Reading a minibinder's interface with DnaK

The target is a bacterial protein annotated as the molecular chaperone DnaK, and the binder is a helical miniprotein of 78 residues.

Target sequence: MADDLTDAQHDALADKLHALEAALEAQLGSATGDGRPVALDTAFGRVSRVDAIQQQQMVKATRHRAQGRLIQVRAALDRVAAGDYGDCARCGDPIGFGRLDARPETPLCVGCQGEAEARRR

Starting binder sequence: SYEDAIEALEEEVRKGHVKVSDELLEAFRERLKDPEFQAEFDRIVEEGKDEYGLSEKQAQVFAAQVMLELIEEEEAAQ

This is the structural model for those sequences.
């Protein structure tokens, strides 16, 4: 059974969440150009048309992942403000510092995360 | 419901978490009447739940943000 967070652990994780929020917001802002693909010009020059299409699809997928993470981060910050950060959003059990230190935005304990993944189509 | 999704999006706009013009929000409301747009929105809601462990409400906000960017890209291409 995972232990509750200490005050120091809680505060450190809240700081991590704020930093992560800022980083994800910056990532999403820099990825939204004026309708053109995100800067694919590199020190090696422009890619071919086929490679550009494939890279644009990878950029969109990466951006979607960042959007999902940002929502998780903001939900976690709401829980920090409400005083119930650190508990699994599904079952209420403590998530534990080790898991939160690696991924402070995670909403689920290991058990509930495993059940969610098992329900994939 | 799609009405629930719009309410969830509007709440995130009020919090300052999502920046969307009134014009873009209205376009989103209108596009949600289109069955093909609905199907893509629903698919992305499921992606949010499956990939990120999001609640229904959170997944609706995720899907709304993705679809708002789609609308902007389409308008920029015209």
């Amino acid at each position: 059974m995972a232990d509750d967070l200490t005050d120091a652990q809680h505060d450190a994780l809240a700081d991590k969440l704020h930093a992560l929020e800022a980083a994800l917001e910056a990532q999403l802002g820099s990825a939204t150009g004026d309708g053109r693909p995100v800067a694919l010009d590199t020190a090696f020059g422009r890619v071919s048309r086929v490679d550009a299409i494939q890279q644009q699809q990878m950029v969109k997928a990466t951006r979607h992942r960042a959007q999902g993470r940002l929502i998780q981060v903001r939900a976690a910050l709401d829980r920090v403000a409400a005083g119930d950060y650190g508990d699994c959003a599904r079952c209420g059990d403590p998530i534990g510092f080790g898991r939160l230190d690696a991924r402070p935005e995670t909403p689920l304990c290991v058990g509930c995360q495993g059940e969610a993944e098992a329900r994939r189509r | 419901s799609y009405e629930d999704a719009i309410e969830a999006l509007e709440e995130e706009v009020r919090k300052g978490h999502v920046k969307v013009s009134d014009e873009l929000l209205e376009a989103f409301r209108e596009r949600l009447k289109d069955p093909e747009f609905q199907a893509e929105f629903d698919r992305i809601v499921e992606e949010g739940k499956d990939e990120y462990g999001l609640s229904e409400k959170q997944a609706q906000v995720f899907a709304a943000q993705v679809m708002l960017e789609l609308i902007e890209e389409e308008e920029a291409a015209q």

The site lies mainly along the target helix that runs through Lys60 to Ala75, where basic and polar side chains surround Gly68 and the hydrophobic Ile71. A second helical stretch, from Gln113 to Arg120, adds more charged and polar groups. Every structure and binding outcome here is computed, and none has been measured. Each round makes one mutation in the binder's parent sequence, meaning the best design so far, and compares the result with that parent.

1. Should Phe62 to Ile go into the parent sequence? No; it is predicted to undermine binding severely. Phe62, in the binder's fourth helix, lays its ring against the target's His64, Gln67, Gly68 and Ile71. With isoleucine, the binder can no longer be placed reliably on the target. Glycine has no side chain and leaves a shallow hollow on a helix, which a broad ring can probably cover better than a short, branched group.

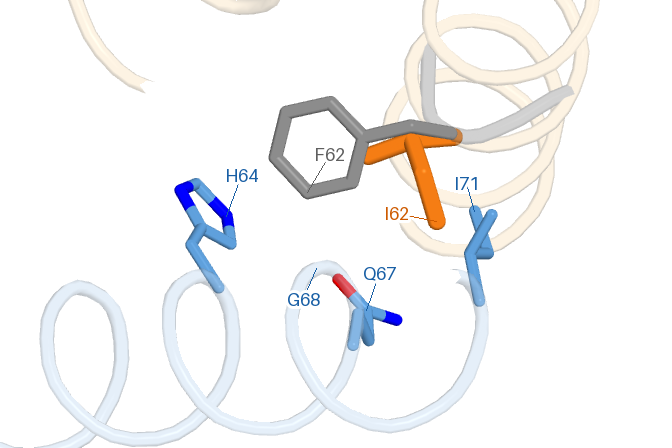
Phe62 to Ile, with the variant laid onto the earlier design's pose beside target His64, Gln67, Gly68 and Ile71; in the close-ups the old side chain is gray, the new one orange and the target's residues blue. These views use one predicted model apiece and draw its polar contacts as dashes; a bond that most other predictions lack is treated as absent in the text.

2. With Lys15 to His, is binding tightened or loosened? Loosened, going by the prediction. Position 15 is in the binder's first helix, and neither residue keeps up a contact with the target, so the contacts do not explain the loss. Histidine favors helices less than lysine does, which might matter here.

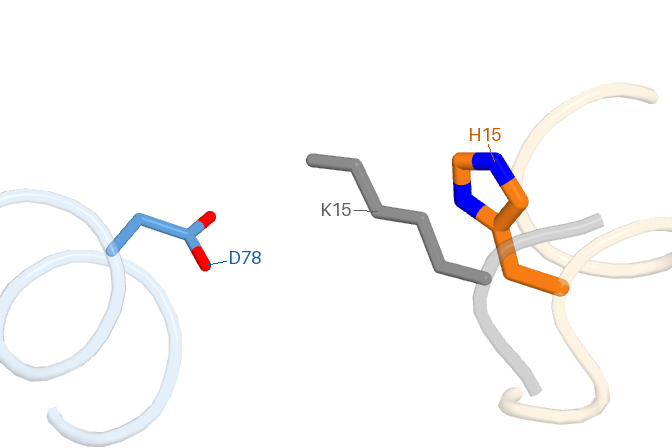
Lys15 to His, shown with target Asp78.

3. Does Glu69 to Leu hurt or help? It hurts predicted binding badly. From the binder's fourth helix, Glu69 forms a salt bridge with the target's Arg63 and a hydrogen bond with its Gln67. Leucine can make neither, and the variant has no dependable bound position. A purely hydrophobic side chain seems a poor partner for these charged and polar groups.

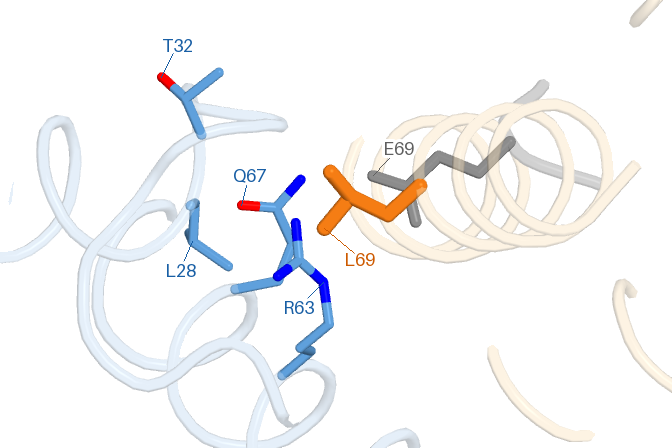
Glu69 to Leu, shown with target Leu28, Thr32, Arg63 and Gln67.

4. Does His17 to Asn raise binding? It doesn't; computed binding is about flat, and the parent sequence stays. His17, in a binder loop, rests against the target's Arg74 and makes a backbone hydrogen bond with it. Asparagine preserves both. A bond made through the backbone can survive a change of side chain, and the ring itself appears dispensable.

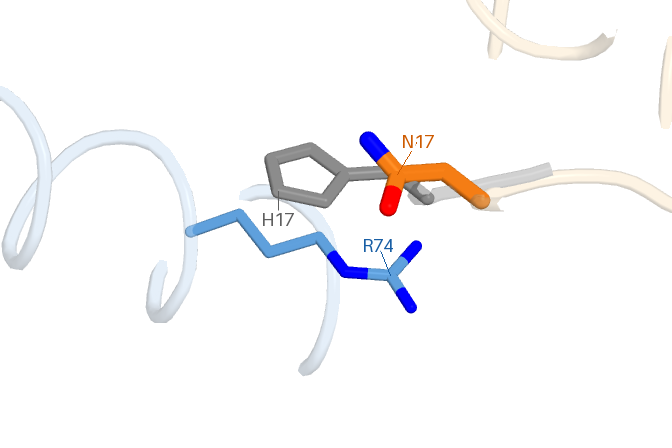
His17 to Asn, shown with target Arg74.

5. Tighter or looser binding after Glu73 to Val? Looser, in the model. Glu73, further along the binder's fourth helix, pairs its negative charge with the target's Lys60. Valine gives up that salt bridge and touches the target's Gln56 instead. The new contact apparently fails to make up for the lost charge pair.

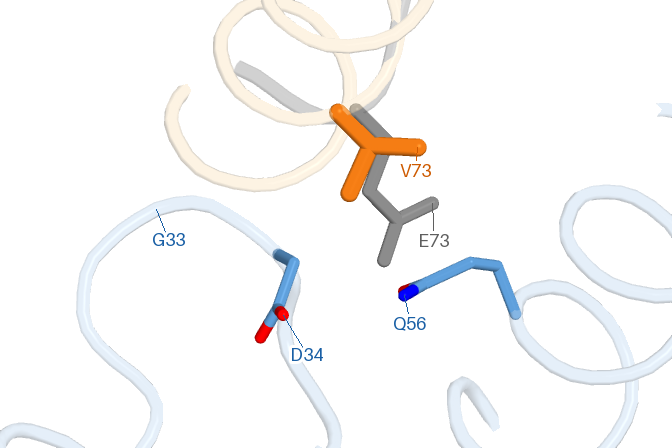
Glu73 to Val, with the old binder laid onto the new pose, shown with target Gly33, Asp34 and Gln56.

6. Is Phe62 to His worth adopting? No; it is expected to weaken binding. Histidine keeps a flat ring in the fourth helix, yet phenylalanine's contacts with the target's His64, Gln67, Gly68 and Ile71 give way to an uncertain placement. The loss is milder than with isoleucine. Perhaps flatness counts for something, while this smaller, more polar ring covers the patch too poorly.

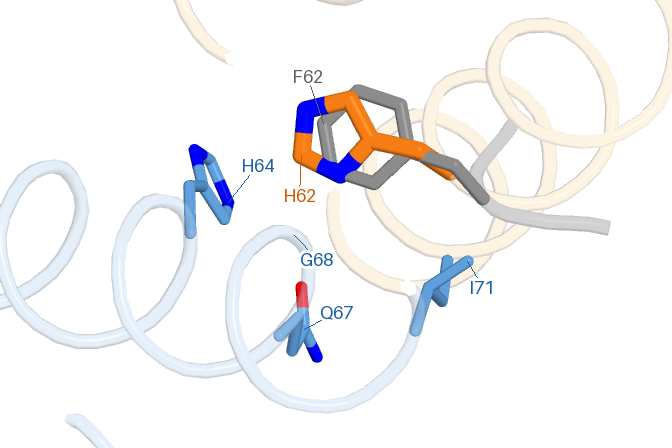
Phe62 to His, shown with target His64, Gln67, Gly68 and Ile71.

7. Does Asp50 to Glu tighten or loosen the binder's hold? Neither, as far as the prediction shows, so Asp50 stays. In the binder's third helix, aspartate only grazes the target's Arg120. The longer glutamate lies against that arginine, and a backbone hydrogen bond appears between them. Added contact need not bring a gain, possibly because holding flexible surface groups still has its own cost.

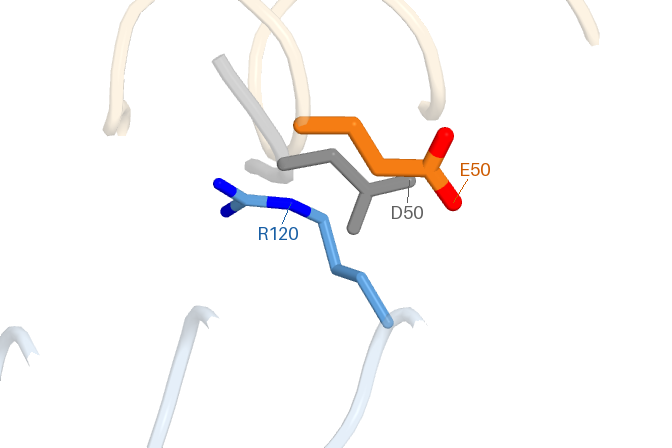
Asp50 to Glu, shown with target Arg120.

8. Is Phe62 to Val a help or a hindrance? A large hindrance to modelled binding. The ring that spans the target's His64, Gln67, Gly68 and Ile71 is gone, and no convincing bound arrangement takes its place. Like isoleucine, valine branches close to the backbone and has no flat face. Together they suggest that hydrophobicity alone is not enough at this spot in the fourth helix.

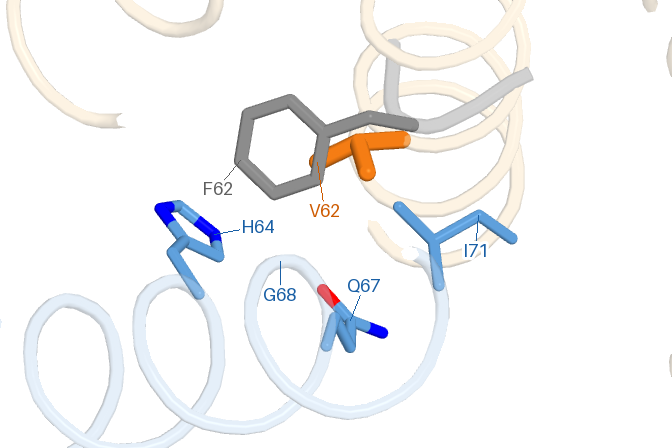
Phe62 to Val, shown with target His64, Gln67, Gly68 and Ile71.

9. Does Glu73 to Ile improve binding? It doesn't; the prediction is for weaker binding. As with valine, this fourth-helix position trades its salt bridge with the target's Lys60 for contact with the target's Gln56. A larger hydrophobic group does not rescue the exchange. Both results point to the value of the acid, although both replacements also suit a helix less well than glutamate.

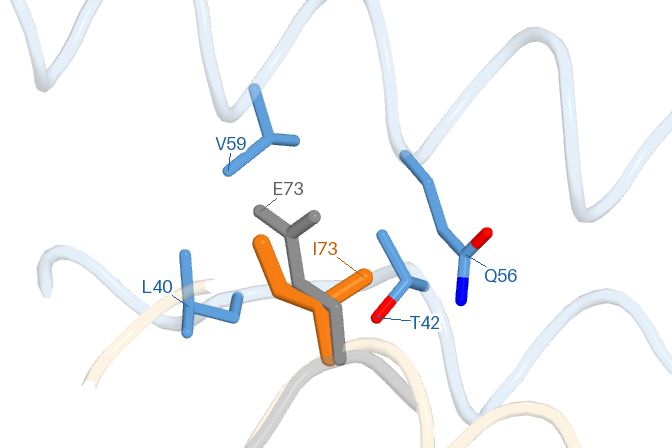
Glu73 to Ile, with the old binder laid onto the new pose, shown with target Leu40, Thr42, Gln56 and Val59.

10. Is binding tighter or looser after Lys19 to Pro? Neither, really, in the computed result, and the parent sequence is kept. Position 19 lies in a binder loop and has no lasting contact with the target before or after. Proline restricts the backbone and often disrupts helices, but this loop seems able to accommodate it.

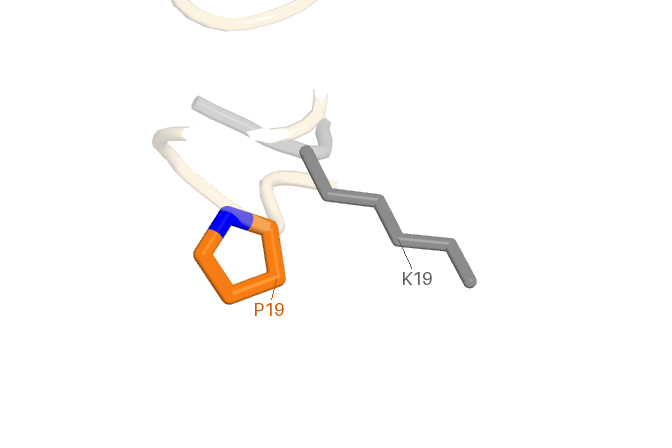
Lys19 to Pro, with no target residue close enough to be drawn.

11. Should Phe62 to Tyr be carried forward? Yes; it is predicted to boost binding greatly, and it enters the parent sequence. Tyrosine keeps the fourth helix's ring against the target's Gln67, Gly68 and Ile71. It no longer leans on the target's His64, which now forms a hydrogen bond with the binder's Glu69. Tyrosine retains the full six-membered ring that isoleucine, valine and histidine lack, and its hydroxyl may suit the polar surroundings. No hydrogen bond from that hydroxyl to the target is seen, so the benefit may come from a subtle reseating of the helix.

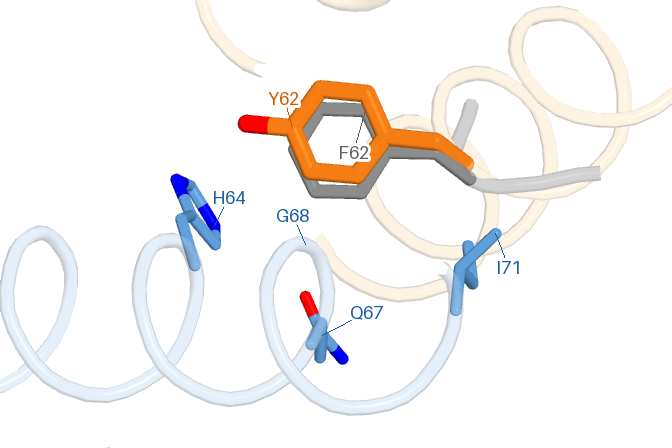
Phe62 to Tyr, shown with target His64, Gln67, Gly68 and Ile71.

12. With Glu69 to Gln, does binding tighten or loosen? It loosens sharply, by the model's account. In the parent sequence, this fourth-helix glutamate has a salt bridge to the target's Arg63 and a hydrogen bond to its His64. Glutamine is left with just a hydrogen bond to Arg63. Since it is nearly the same shape but neutral, the result suggests, along with leucine's, that the negative charge is what matters.

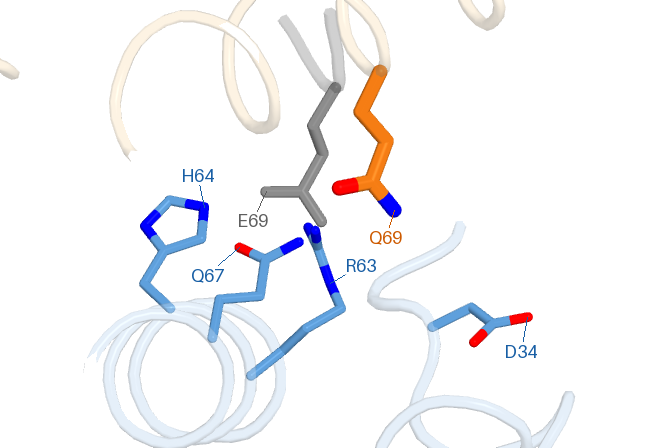
Glu69 to Gln, shown with target Asp34, Arg63, His64 and Gln67.

13. Does Glu47 to Asp hurt or help? It helps predicted binding, and Asp47 joins Tyr62 in the parent sequence. Neither acid at this position in the binder's third helix holds a consistent contact with the target in this round. Elsewhere, the binder's Glu73 loses its close packing against the target's Lys60. These contacts leave the improvement unexplained.

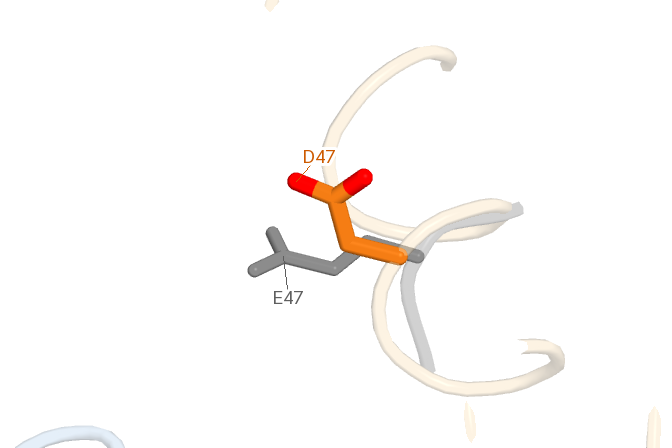
Glu47 to Asp, with no target residue close enough to be drawn.

14. Does Glu69 to Asp raise binding? It does, in the prediction, and the parent sequence takes up Asp69. Glutamate here makes a salt bridge with the target's Arg63 and hydrogen bonds with its His64 and Gln67. Aspartate lets go of His64 but keeps the other interactions, and also nestles against Arg63. Unlike leucine and glutamine it preserves the charge, and its shorter side chain may hold that charge more firmly between the fourth helix and the arginine.

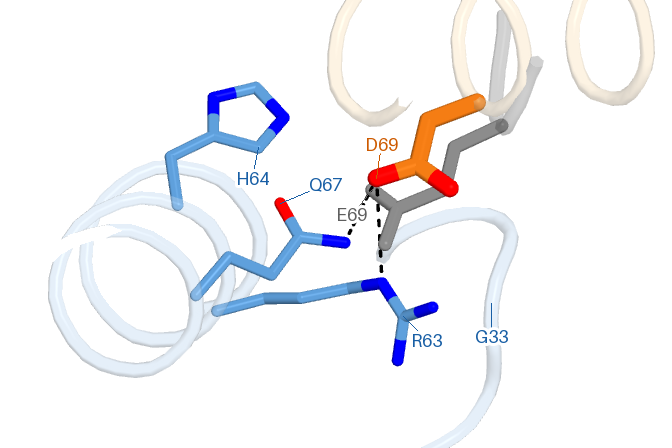
Glu69 to Asp, shown with target Gly33, Arg63, His64 and Gln67.

15. Tighter or looser after Gln65 to Ala? Looser, as modelled. Gln65, in the binder's fourth helix, just brushes the target's Gln67 and Ile71, and alanine keeps only the faint contact with Gln67. Elsewhere, the salt bridge between the binder's Glu51 and the target's Arg120 disappears. Glutamine may help set how the binder sits, though the direct contacts are too light to establish a cause.

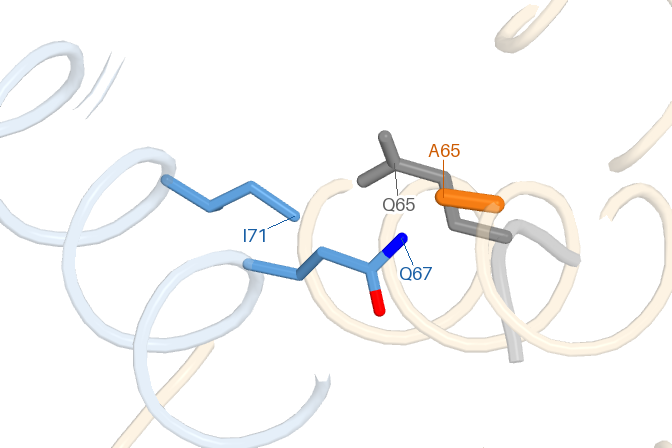
Gln65 to Ala, shown with target Gln67 and Ile71.

16. Does Gln58 to Phe belong in the parent sequence? No; it is expected to weaken binding considerably. Gln58, early in the binder's fourth helix, lies against the target's Ile71. Phenylalanine retains that contact and reaches the target's Ala75 as well, which looks attractive and does not account for the decline. The rigid, bulky ring may fit poorly where a flexible polar side chain sits comfortably.

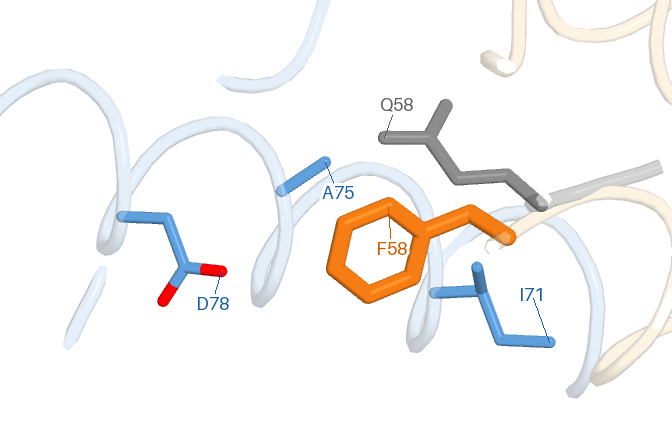
Gln58 to Phe, shown with target Ile71, Ala75 and Asp78.

17. With Glu51 to Gln, is binding tightened or loosened? Seemingly neither, in the prediction, so Glu51 remains. From the binder's third helix, glutamate forms a salt bridge with the target's Arg120 and a backbone hydrogen bond with its Gln113. Glutamine loses both, but lies along Arg120 and hydrogen-bonds to it. The same swap is very costly at position 69, so salt bridges evidently differ in worth. This also casts doubt on the lost bridge as the sole reason for the Gln65 to Ala result.

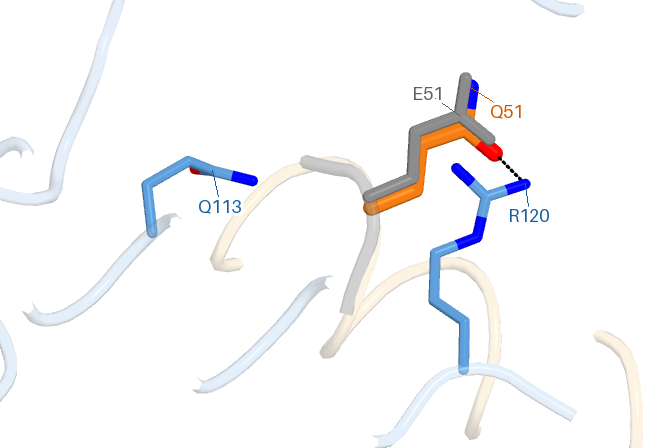
Glu51 to Gln, shown with target Gln113 and Arg120.

18. Does Leu54 to Ala hurt or help? It does heavy damage to computed binding. Leu54, in the loop between the binder's third and fourth helices, presses against the target's Ile71 and Gln72. With alanine, the model cannot settle on how the binder docks. A methyl group probably leaves too much space beside Ile71, the main hydrophobic side chain on this face of the target.

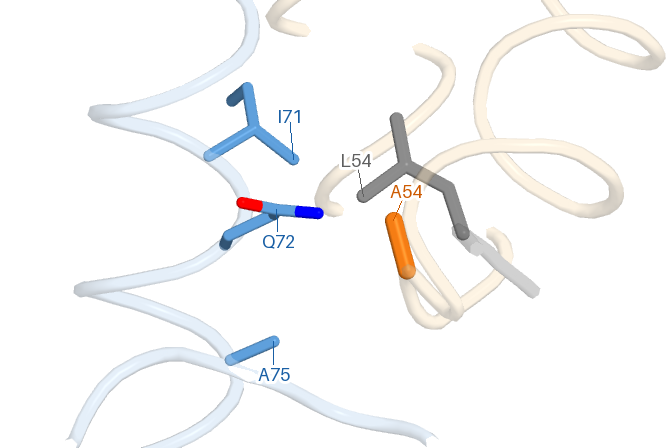
Leu54 to Ala, shown with target Ile71, Gln72 and Ala75.

19. Does Tyr52 to His raise binding? It doesn't; it lowers predicted binding steeply. Tyr52, in the binder's third helix, covers the target's Gly68 and Gln72 and makes a backbone hydrogen bond with Gln72. Histidine keeps all of these, so the identity of the partners cannot explain the drop. As at position 62, a smaller, more polar ring may bury less of the surface around Gly68.

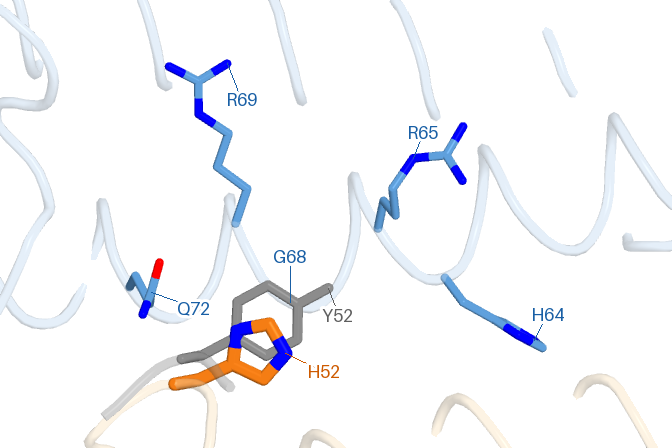
Tyr52 to His, shown with target His64, Arg65, Gly68, Arg69 and Gln72.

The best design overall is the one from round 14, carrying Phe62 to Tyr, Glu47 to Asp and Glu69 to Asp. It is predicted to bind far better than the starting design, and its interface is modelled with confidence. In this final model the binder's Asp47 forms a salt bridge with the target's Arg120. That contact is not evident in the round that introduces it, so it is only a possible reason for that gain.

Final binder sequence: SYEDAIEALEEEVRKGHVKVSDELLEAFRERLKDPEFQAEFDRIVEDGKDEYGLSEKQAQVYAAQVMLDLIEEEEAAQ

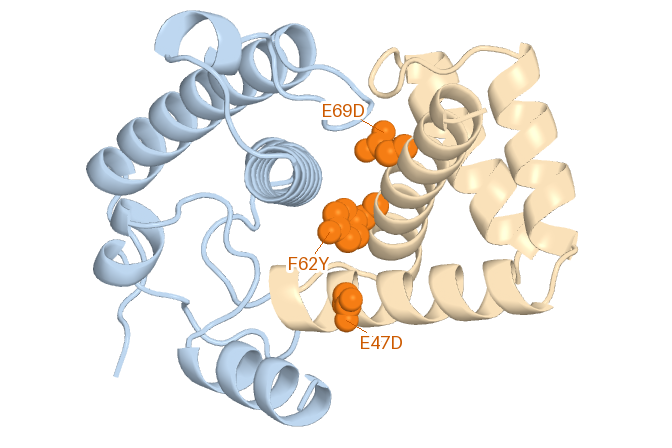
The whole final complex, with the target in pale blue, the binder in pale orange and the side chains that differ from the start as orange spheres.

The predictions favor a binder that covers the target's Gly68 and Ile71 with large rings and a leucine. Tyrosine is the best residue tried at binder position 62, with phenylalanine next, while Tyr52 and Leu54 complete the cover toward the target's Gln72. Around this core, they favor keeping the binder's Gln58 and Gln65. They also favor acids facing the target's basic residues: aspartate, ahead of glutamate, at binder position 69 for Arg63, and glutamate at 73 for Lys60. Near the target's Arg120, aspartate is preferred at binder position 47, while 50 and 51 tolerate the conservative changes tried, as does position 17 beside the target's Arg74.

The changes the predictions disfavor are smaller or branched side chains in the core, a bulky ring at binder position 58, histidine at 15, and loss of the negative charge at 69 or 73. Touching more of the target is no guarantee of better predicted binding; what seems to count is a good fit over Gly68 and Ile71, with well-placed charges beside it.